Substitutions in a minibinder against a Flavobacteriaceae glutaminyl-tRNA synthetase

Target sequence, which may represent only part of the enzyme: MYKNFDEIEYNLKRLKLERQIALEEIKGLKHDVQEDLSPYNWISTILSGVKKFGFLYLMKKIVK

Starting minibinder, 82 residues: SKNERRVGRLIQLANTLSRIISEYEIMLSDDERTAAASPGAPPPEARRQARIIRDLREEIRLSKEARALTRSDIAVPRAIMA

Computed backbone of the complex, before any changes:
């Protein structure tokens, strides 16, 4: 597929840049997601799950 | 929501890294076959070839590590959600 070292080295450089750009974007996206999932936001999510669990528990008791 | 789009973008980046890994693995396979077929290359060219193989292996490793980052911190702690 690749026929000489110059072509391989060129594509190495190109793909290395693509990886570096992708890595920096991953770091930025993860940081942004982690900021939005701060402990304060996790408390709200946990409370929502607790409300659903409590509701399902009540439904189970009523049906029985 | 913003986080759903961000997670979706992270999945896209993981797919891009998988393509990049595949291209590197093809290049590595082709280069190793060429080296086996060309014994007795001059020392500077043999050193160039060894550097290329080393660099390909390193880039595969780095690309796999970067891909793993797209998934390691996205998963909600299973102890809390389970």

The site runs from the target's N-terminal loop, Met1 to Asn4, along a helical stretch ending at Leu37, where hydrophobic side chains lie among charged ones. Both binder helices face this surface. All structures and effects on binding described here are inferred by computation, not observed experimentally.

Each variant is compared with the parent, the best design at that point, and its substitutions are carried forward only where stated. Residues below belong to the binder unless marked as the target's.

1. With serine in place of Arg6, phenylalanine in place of Ile52 and asparagine in place of Ala66, the variant is predicted to bind worse than the parent. In the parent, Arg6 on helix 1 forms a salt bridge with target Asp36, Ile52 on helix 2 rests against target Phe5 and Glu9, and Ala66 grazes target Leu23 and Ile26. The variant cannot be placed reliably, so the cause is unresolved.

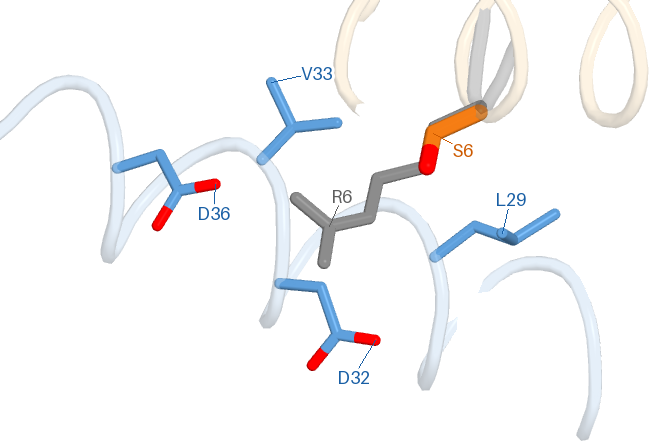
Serine (orange) in place of Arg6 (gray), overlaid on the parent's pose, with target Leu29, Asp32, Val33 and Asp36 (blue). Each close-up shows one of several predicted models, with close polar atoms joined by dashes; only those that persist from model to model count as bonds in the text.

2. Glutamine in place of Arg6, alanine in place of Leu10 and serine in place of Ala66 give an expected loosening of binding. Leu10 normally lies against target Ile26, Leu29 and Lys30. Shortening it and removing the Arg6 charge could cost both packing and a salt bridge, but no dependable model of the complex confirms this.

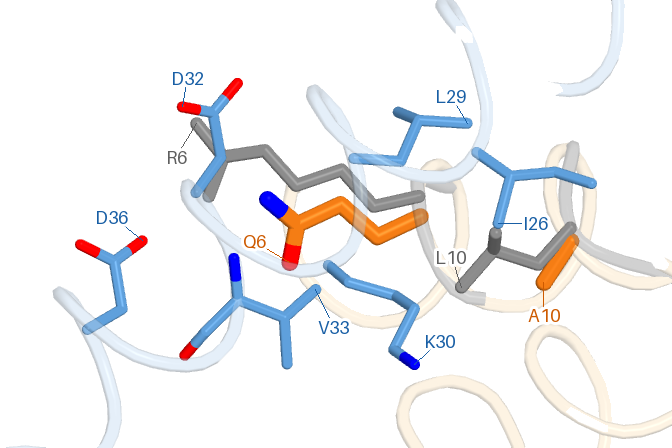
Glutamine and alanine in place of Arg6 and Leu10, overlaid on the parent's pose, with target Ile26, Leu29 and Asp36.

3. Leucine in place of Thr70 is predicted to weaken binding greatly. Thr70, on helix 2, sits against target Ile26. The variant's placement is uncertain, but there may be too little room here for a larger side chain.

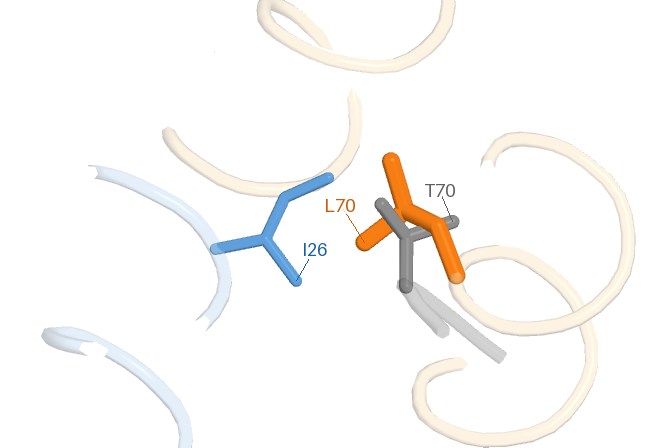
Leucine in place of Thr70, with target Ile26.

4. Against the parent, the variant with leucine in place of Thr34 ranks far higher for predicted binding. Thr34, on helix 1, makes no stable contact, whereas leucine reaches target Lys3, Asn4 and Phe5. Its larger nonpolar surface probably helps secure the target's N-terminal end. Nearby, binder Ile26 and Arg33 gain contacts with target Tyr2, although Glu23 loses its salt bridge to target Arg14. This variant becomes the parent.

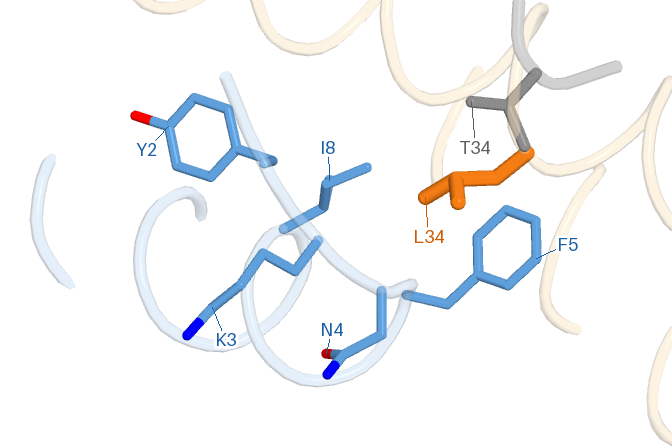
Leucine in place of Thr34, with target Tyr2 through Phe5 and Ile8.

5. The computed effect of alanine in place of Met27 is to reduce binding. Methionine extends from helix 1 across target Tyr2, Ile8, Asn11, Leu12 and Leu15, while alanine reaches only the tyrosine. This parent appears to benefit from a long side chain spanning the target's loop and helix.

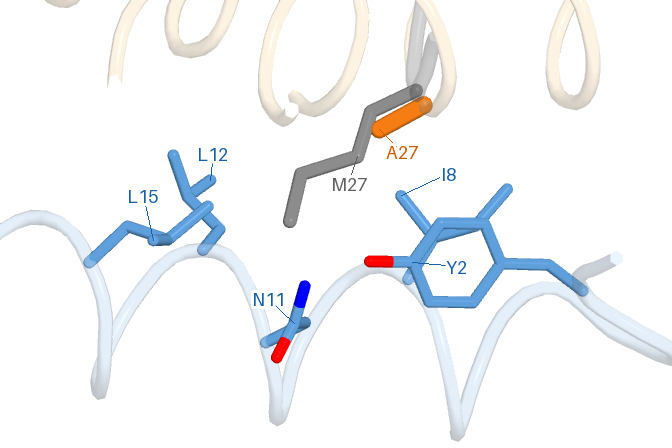
Alanine in place of Met27, with target Tyr2, Ile8, Asn11, Leu12 and Leu15.

6. With valine in place of Leu17, tryptophan in place of Tyr24 and methionine in place of Ile52, modelled binding is far worse than the parent's. Valine largely gives up the packing against target Arg19 and Ala22. Tryptophan still covers target Leu12 and Leu15 but loses tyrosine's hydrogen bonds to the target backbone, and methionine leaves target Phe5. Any of these losses could contribute.

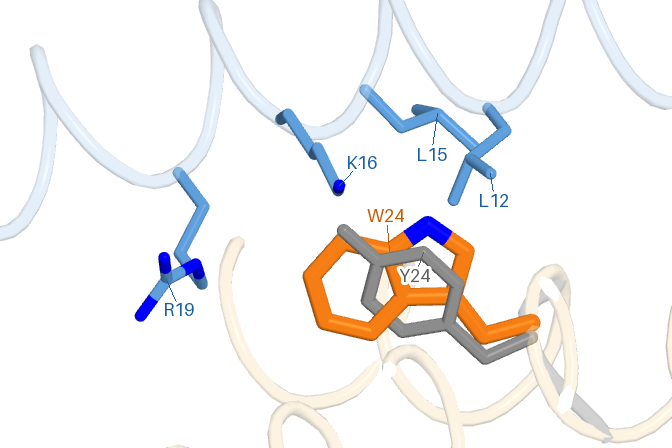
Tryptophan in place of Tyr24, parent overlaid on the new pose, with target Leu12, Leu15, Lys16 and Arg19.

7. Lysine in place of Glu23 gives expected binding on par with the parent's. Lysine loses a hydrogen bond to target Tyr2 and brings a like charge near target Arg14, but keeps contact with target Leu15. A similar repulsion between binder Arg19 and target Arg14 disappears, perhaps compensating.

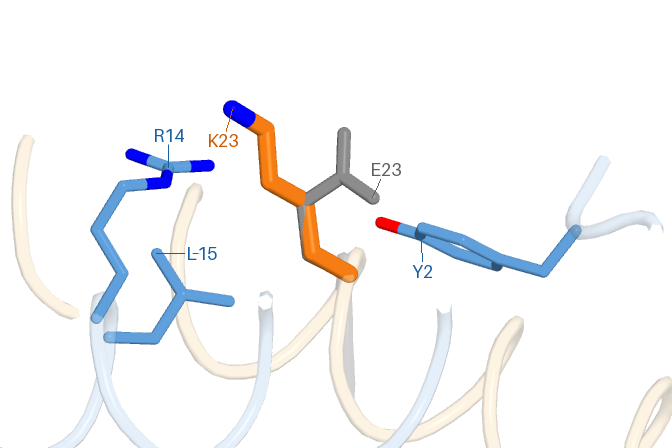
Lysine in place of Glu23, with target Tyr2, Arg14 and Leu15.

8. Alanine in place of both Asp31 and Thr70 is predicted to strengthen binding. The positions keep their respective partners, target Phe5 and Ile26. Alanine may suit an aromatic neighbour better than a carboxylate does, and a small residue at 70 fits the crowding suggested by variant 3. Neither substitution is isolated, and both pass into the new parent.

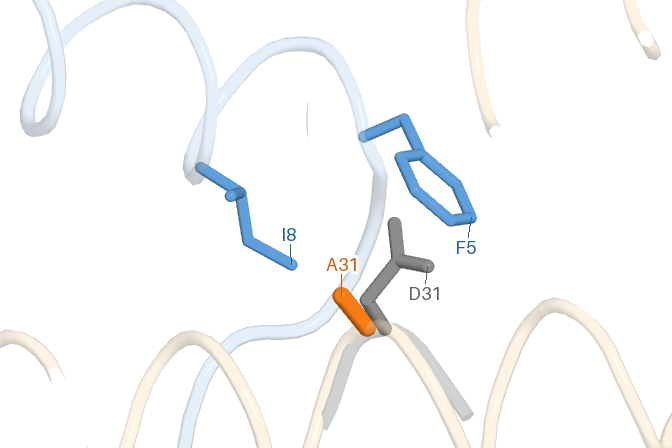
Alanine in place of Asp31, with target Phe5 and Ile8.

9. The variant with tyrosine in place of Asp30, leucine in place of Gln49 and aspartate in place of Ser72 ranks below the parent for predicted binding. Tyrosine reaches target Ile8 but forfeits a hydrogen bond to the backbone of target Tyr2, as does Arg33. Leu49 stays against target Phe5, while Asp72 loses serine's hydrogen bonds to target Lys30. Lost polar contacts at either end may be responsible.

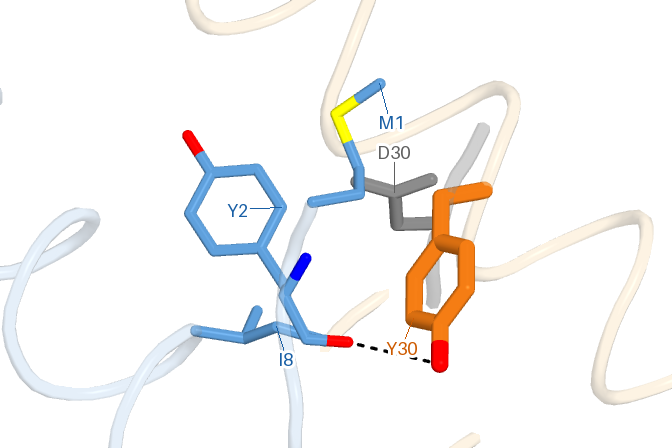
Tyrosine in place of Asp30, with target Met1, Tyr2 and Ile8.

10. The modelled effect of glutamate in place of Leu10 and threonine in place of Asp30 is to leave binding much as it was. Glutamate trades packing against target Ile26 for a salt bridge with target Lys30. Threonine trades the backbone hydrogen bond to target Tyr2 for contact with target Ile8. Gains and losses plausibly cancel.

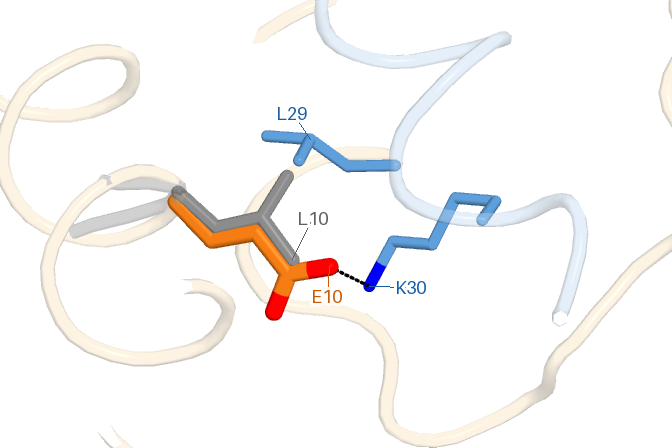
Glutamate in place of Leu10, parent overlaid on the new pose, with target Leu29 and Lys30.

11. With valine in place of Asp73, the variant is predicted to bind about as well as the parent. The parent's aspartate, late in helix 2, has no persistent partner, whereas valine meets target Lys30 and Val33. However, Leu10 and Leu69 release that lysine, so contact seems merely to be redistributed.

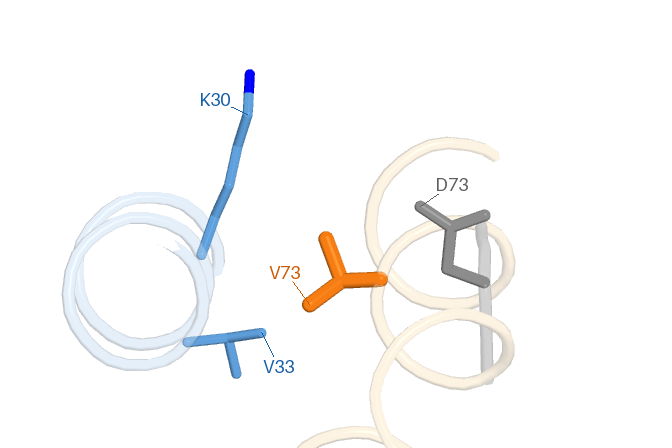
Valine in place of Asp73, parent overlaid on the new pose, with target Lys30 and Val33.

12. Serine in place of Arg9, tryptophan in place of Glu23 and lysine in place of Ala66 give much looser expected binding. Serine loses the salt bridge to target Glu25, and nearby Arg6 loses its own to target Asp36. Tryptophan stays against target Leu15 without the hydrogen bond to target Tyr2, and lysine sets a long, charged side chain against target Leu23. Their separate costs are unknown.

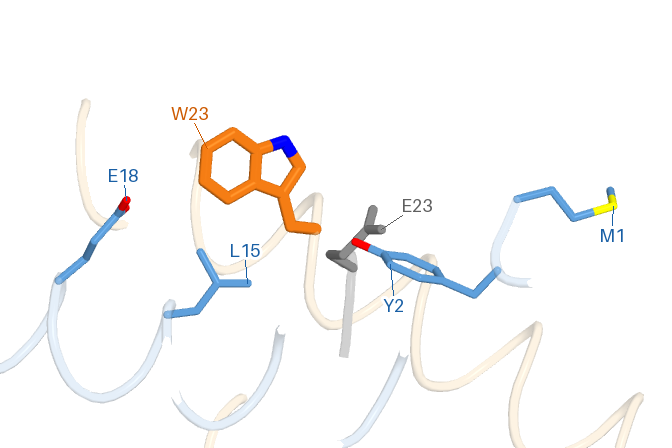
Tryptophan in place of Glu23, with target Met1, Tyr2, Leu15 and Glu18.

13. Lysine in place of Asp30 and alanine in place of Ser63 are predicted to leave binding essentially unchanged. Lysine lies along target Tyr2 and Ile8, and alanine settles against target Arg19. The added packing may offset the hydrogen bonds lost to the backbone of target Tyr2.

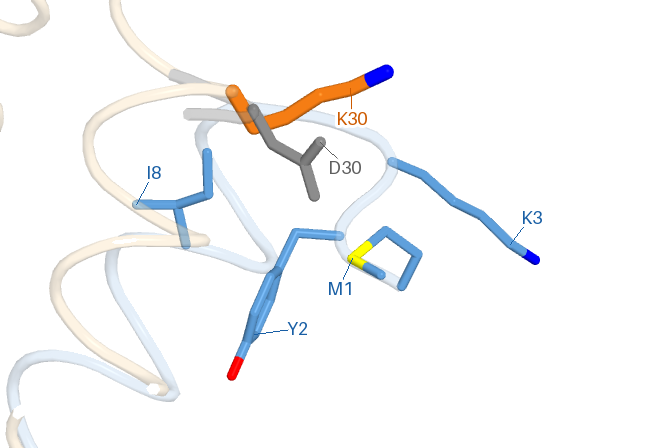
Lysine in place of Asp30, with target Met1, Tyr2, Lys3 and Ile8.

14. The variant with isoleucine in place of Tyr24, valine in place of Asp73 and leucine in place of Pro77 ranks above the parent for computed binding. Isoleucine retains only the packing against target Leu15, while Val73 and Leu77 engage target Lys30 and Val33 from previously idle positions. Elsewhere, Leu56 reaches target Ile8 and Glu59 pairs with target Lys16. Leucine also suits a helix better than proline does. Val73 alone is neutral, so the gain presumably involves at least one of the others. All three enter the new parent.

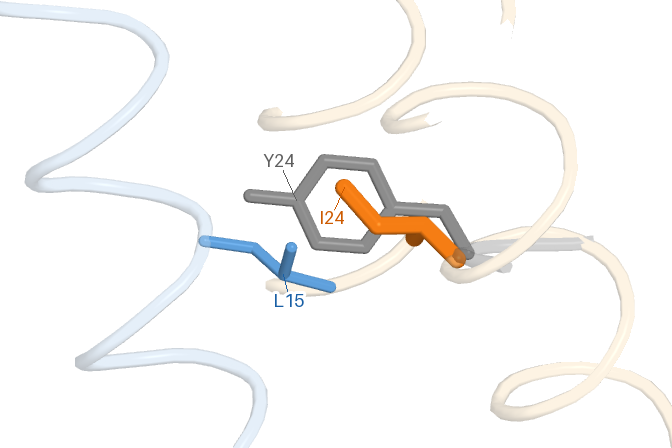
Isoleucine in place of Tyr24, parent overlaid on the new pose, with target Leu15.

15. The predicted effect of leucine in place of Ile52 is to leave binding about where it was. Both isomers cover target Phe5 and Glu9, suggesting that branching matters little here. Arg51 loses its salt bridge to target Glu9 without evident cost.

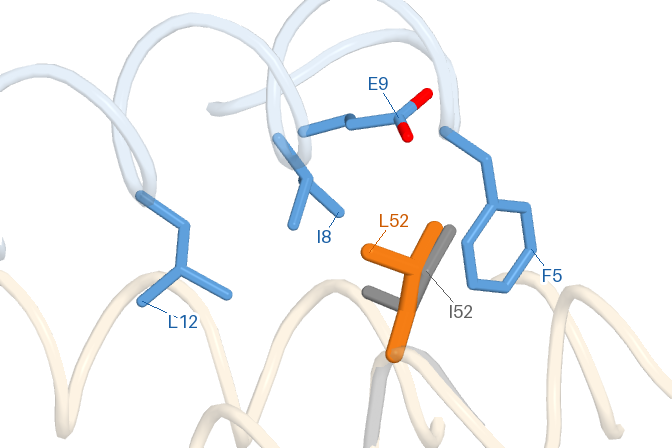
Leucine in place of Ile52, with target Phe5, Ile8, Glu9 and Leu12.

16. With tyrosine in place of Leu13, lysine in place of Arg19 and valine in place of Leu77, modelled binding roughly matches the parent's. Tyrosine keeps target Ala22, Glu25 and Ile26 as partners and adds target Leu29. Lysine sheds both an attraction to target Glu18 and a repulsion from target Arg14, which may balance. Valine still reaches target Val33.

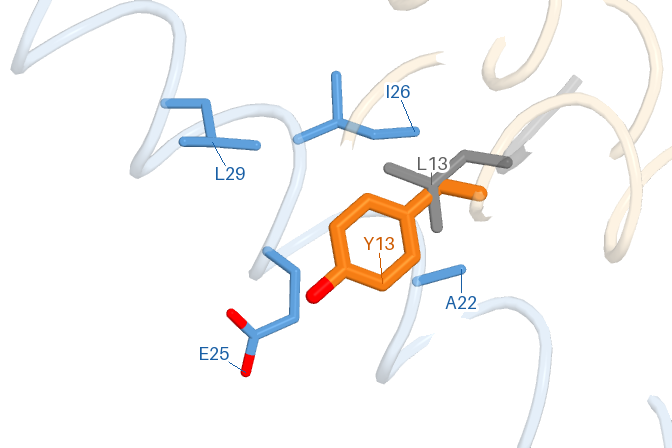
Tyrosine in place of Leu13, with target Ala22, Glu25, Ile26 and Leu29.

17. Leucine in place of Ile24 and alanine in place of both Met27 and Arg33 give expected binding on par with the parent's. Leucine stays against target Leu15, Ala27 touches only target Tyr2, and Ala33 lets go of the target's loop. The contacts do not explain why losing methionine is tolerated here but not in variant 5.

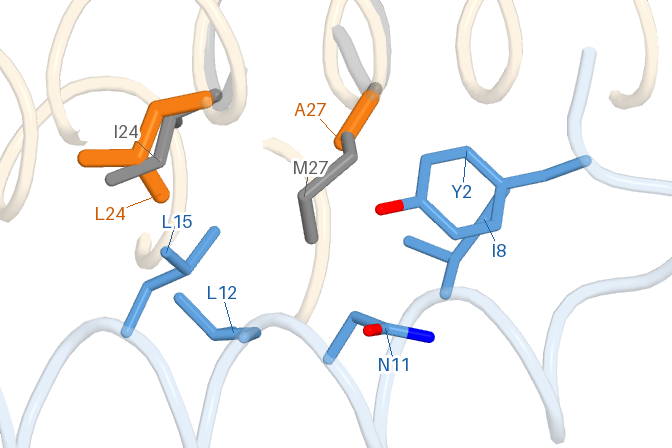
Alanine and leucine in place of Met27 and Ile24, with target Tyr2, Ile8, Asn11, Leu12 and Leu15.

18. Glutamine in place of Arg9 and glutamate in place of Asp55 are predicted to leave binding about the same. Glutamine keeps contact with target Leu29 but loses the salt bridge to target Glu25, and either acid at 55 only brushes target Leu12. Losing that bridge alone is therefore unlikely to explain variant 12.

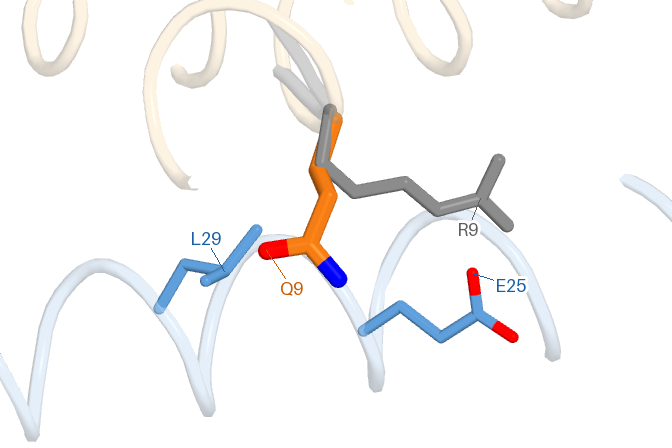
Glutamine in place of Arg9, with target Glu25 and Leu29.

19. The computed effect of proline in place of Lys2, alanine in place of Met27 and threonine in place of Val76 is to leave binding much as it was. Proline removes a salt bridge to target Asp36, and threonine gives up only marginal contacts. Ala27 again retains just target Tyr2, suggesting that this parent depends less on methionine than the earlier one does.

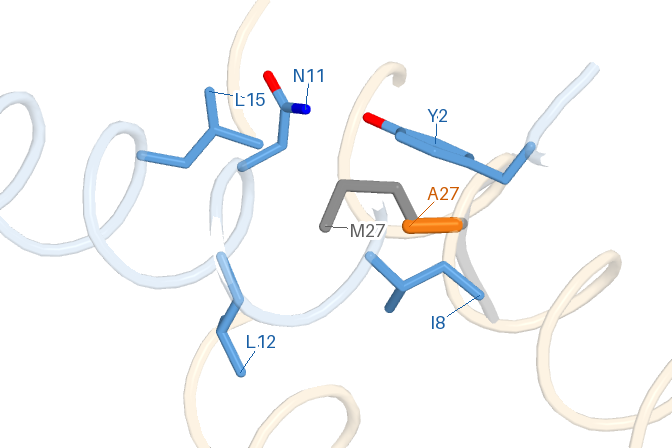
Alanine in place of Met27, with target Tyr2, Ile8, Asn11, Leu12 and Leu15.

The best design overall is variant 14, which differs from the start by Ile24, Ala31, Leu34, Ala70, Val73 and Leu77. Its predicted binding is far better than the start's, and its interface is modelled with confidence.

Final sequence: SKNERRVGRLIQLANTLSRIISEIEIMLSDAERLAAASPGAPPPEARRQARIIRDLREEIRLSKEARALARSVIAVLRAIMA

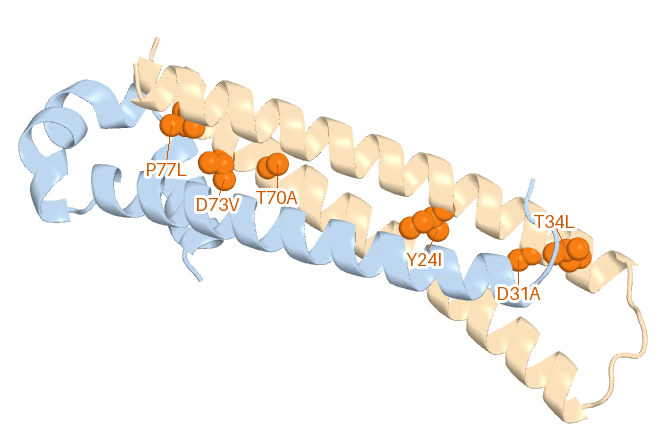
The final complex, with the target pale blue, the binder pale orange and side chains that differ from the start as orange spheres.

The predictions favor nonpolar coverage along the length of this target. The clearest preference is for leucine at 34, against target Lys3 to Phe5, with Ala31 and an aliphatic residue at 52 also meeting that phenylalanine. In the middle, Leu13, Leu17, Ile20 and isoleucine or leucine at 24 follow the target helix. Farther along, the favored design has a small residue at 70 against target Ile26, and leucine or valine at 77 against target Val33. Met27 is worth keeping, although its value depends on context.

Several flanking salt bridges appear individually dispensable, and position 30 accepts aspartate, threonine or lysine in the combinations tried. The predictions argue most directly against bulk at 70. They also disfavor combinations that remove Arg6, or that put tryptophan at 23 or 24 or tyrosine at 30, although none of those substitutions is examined alone.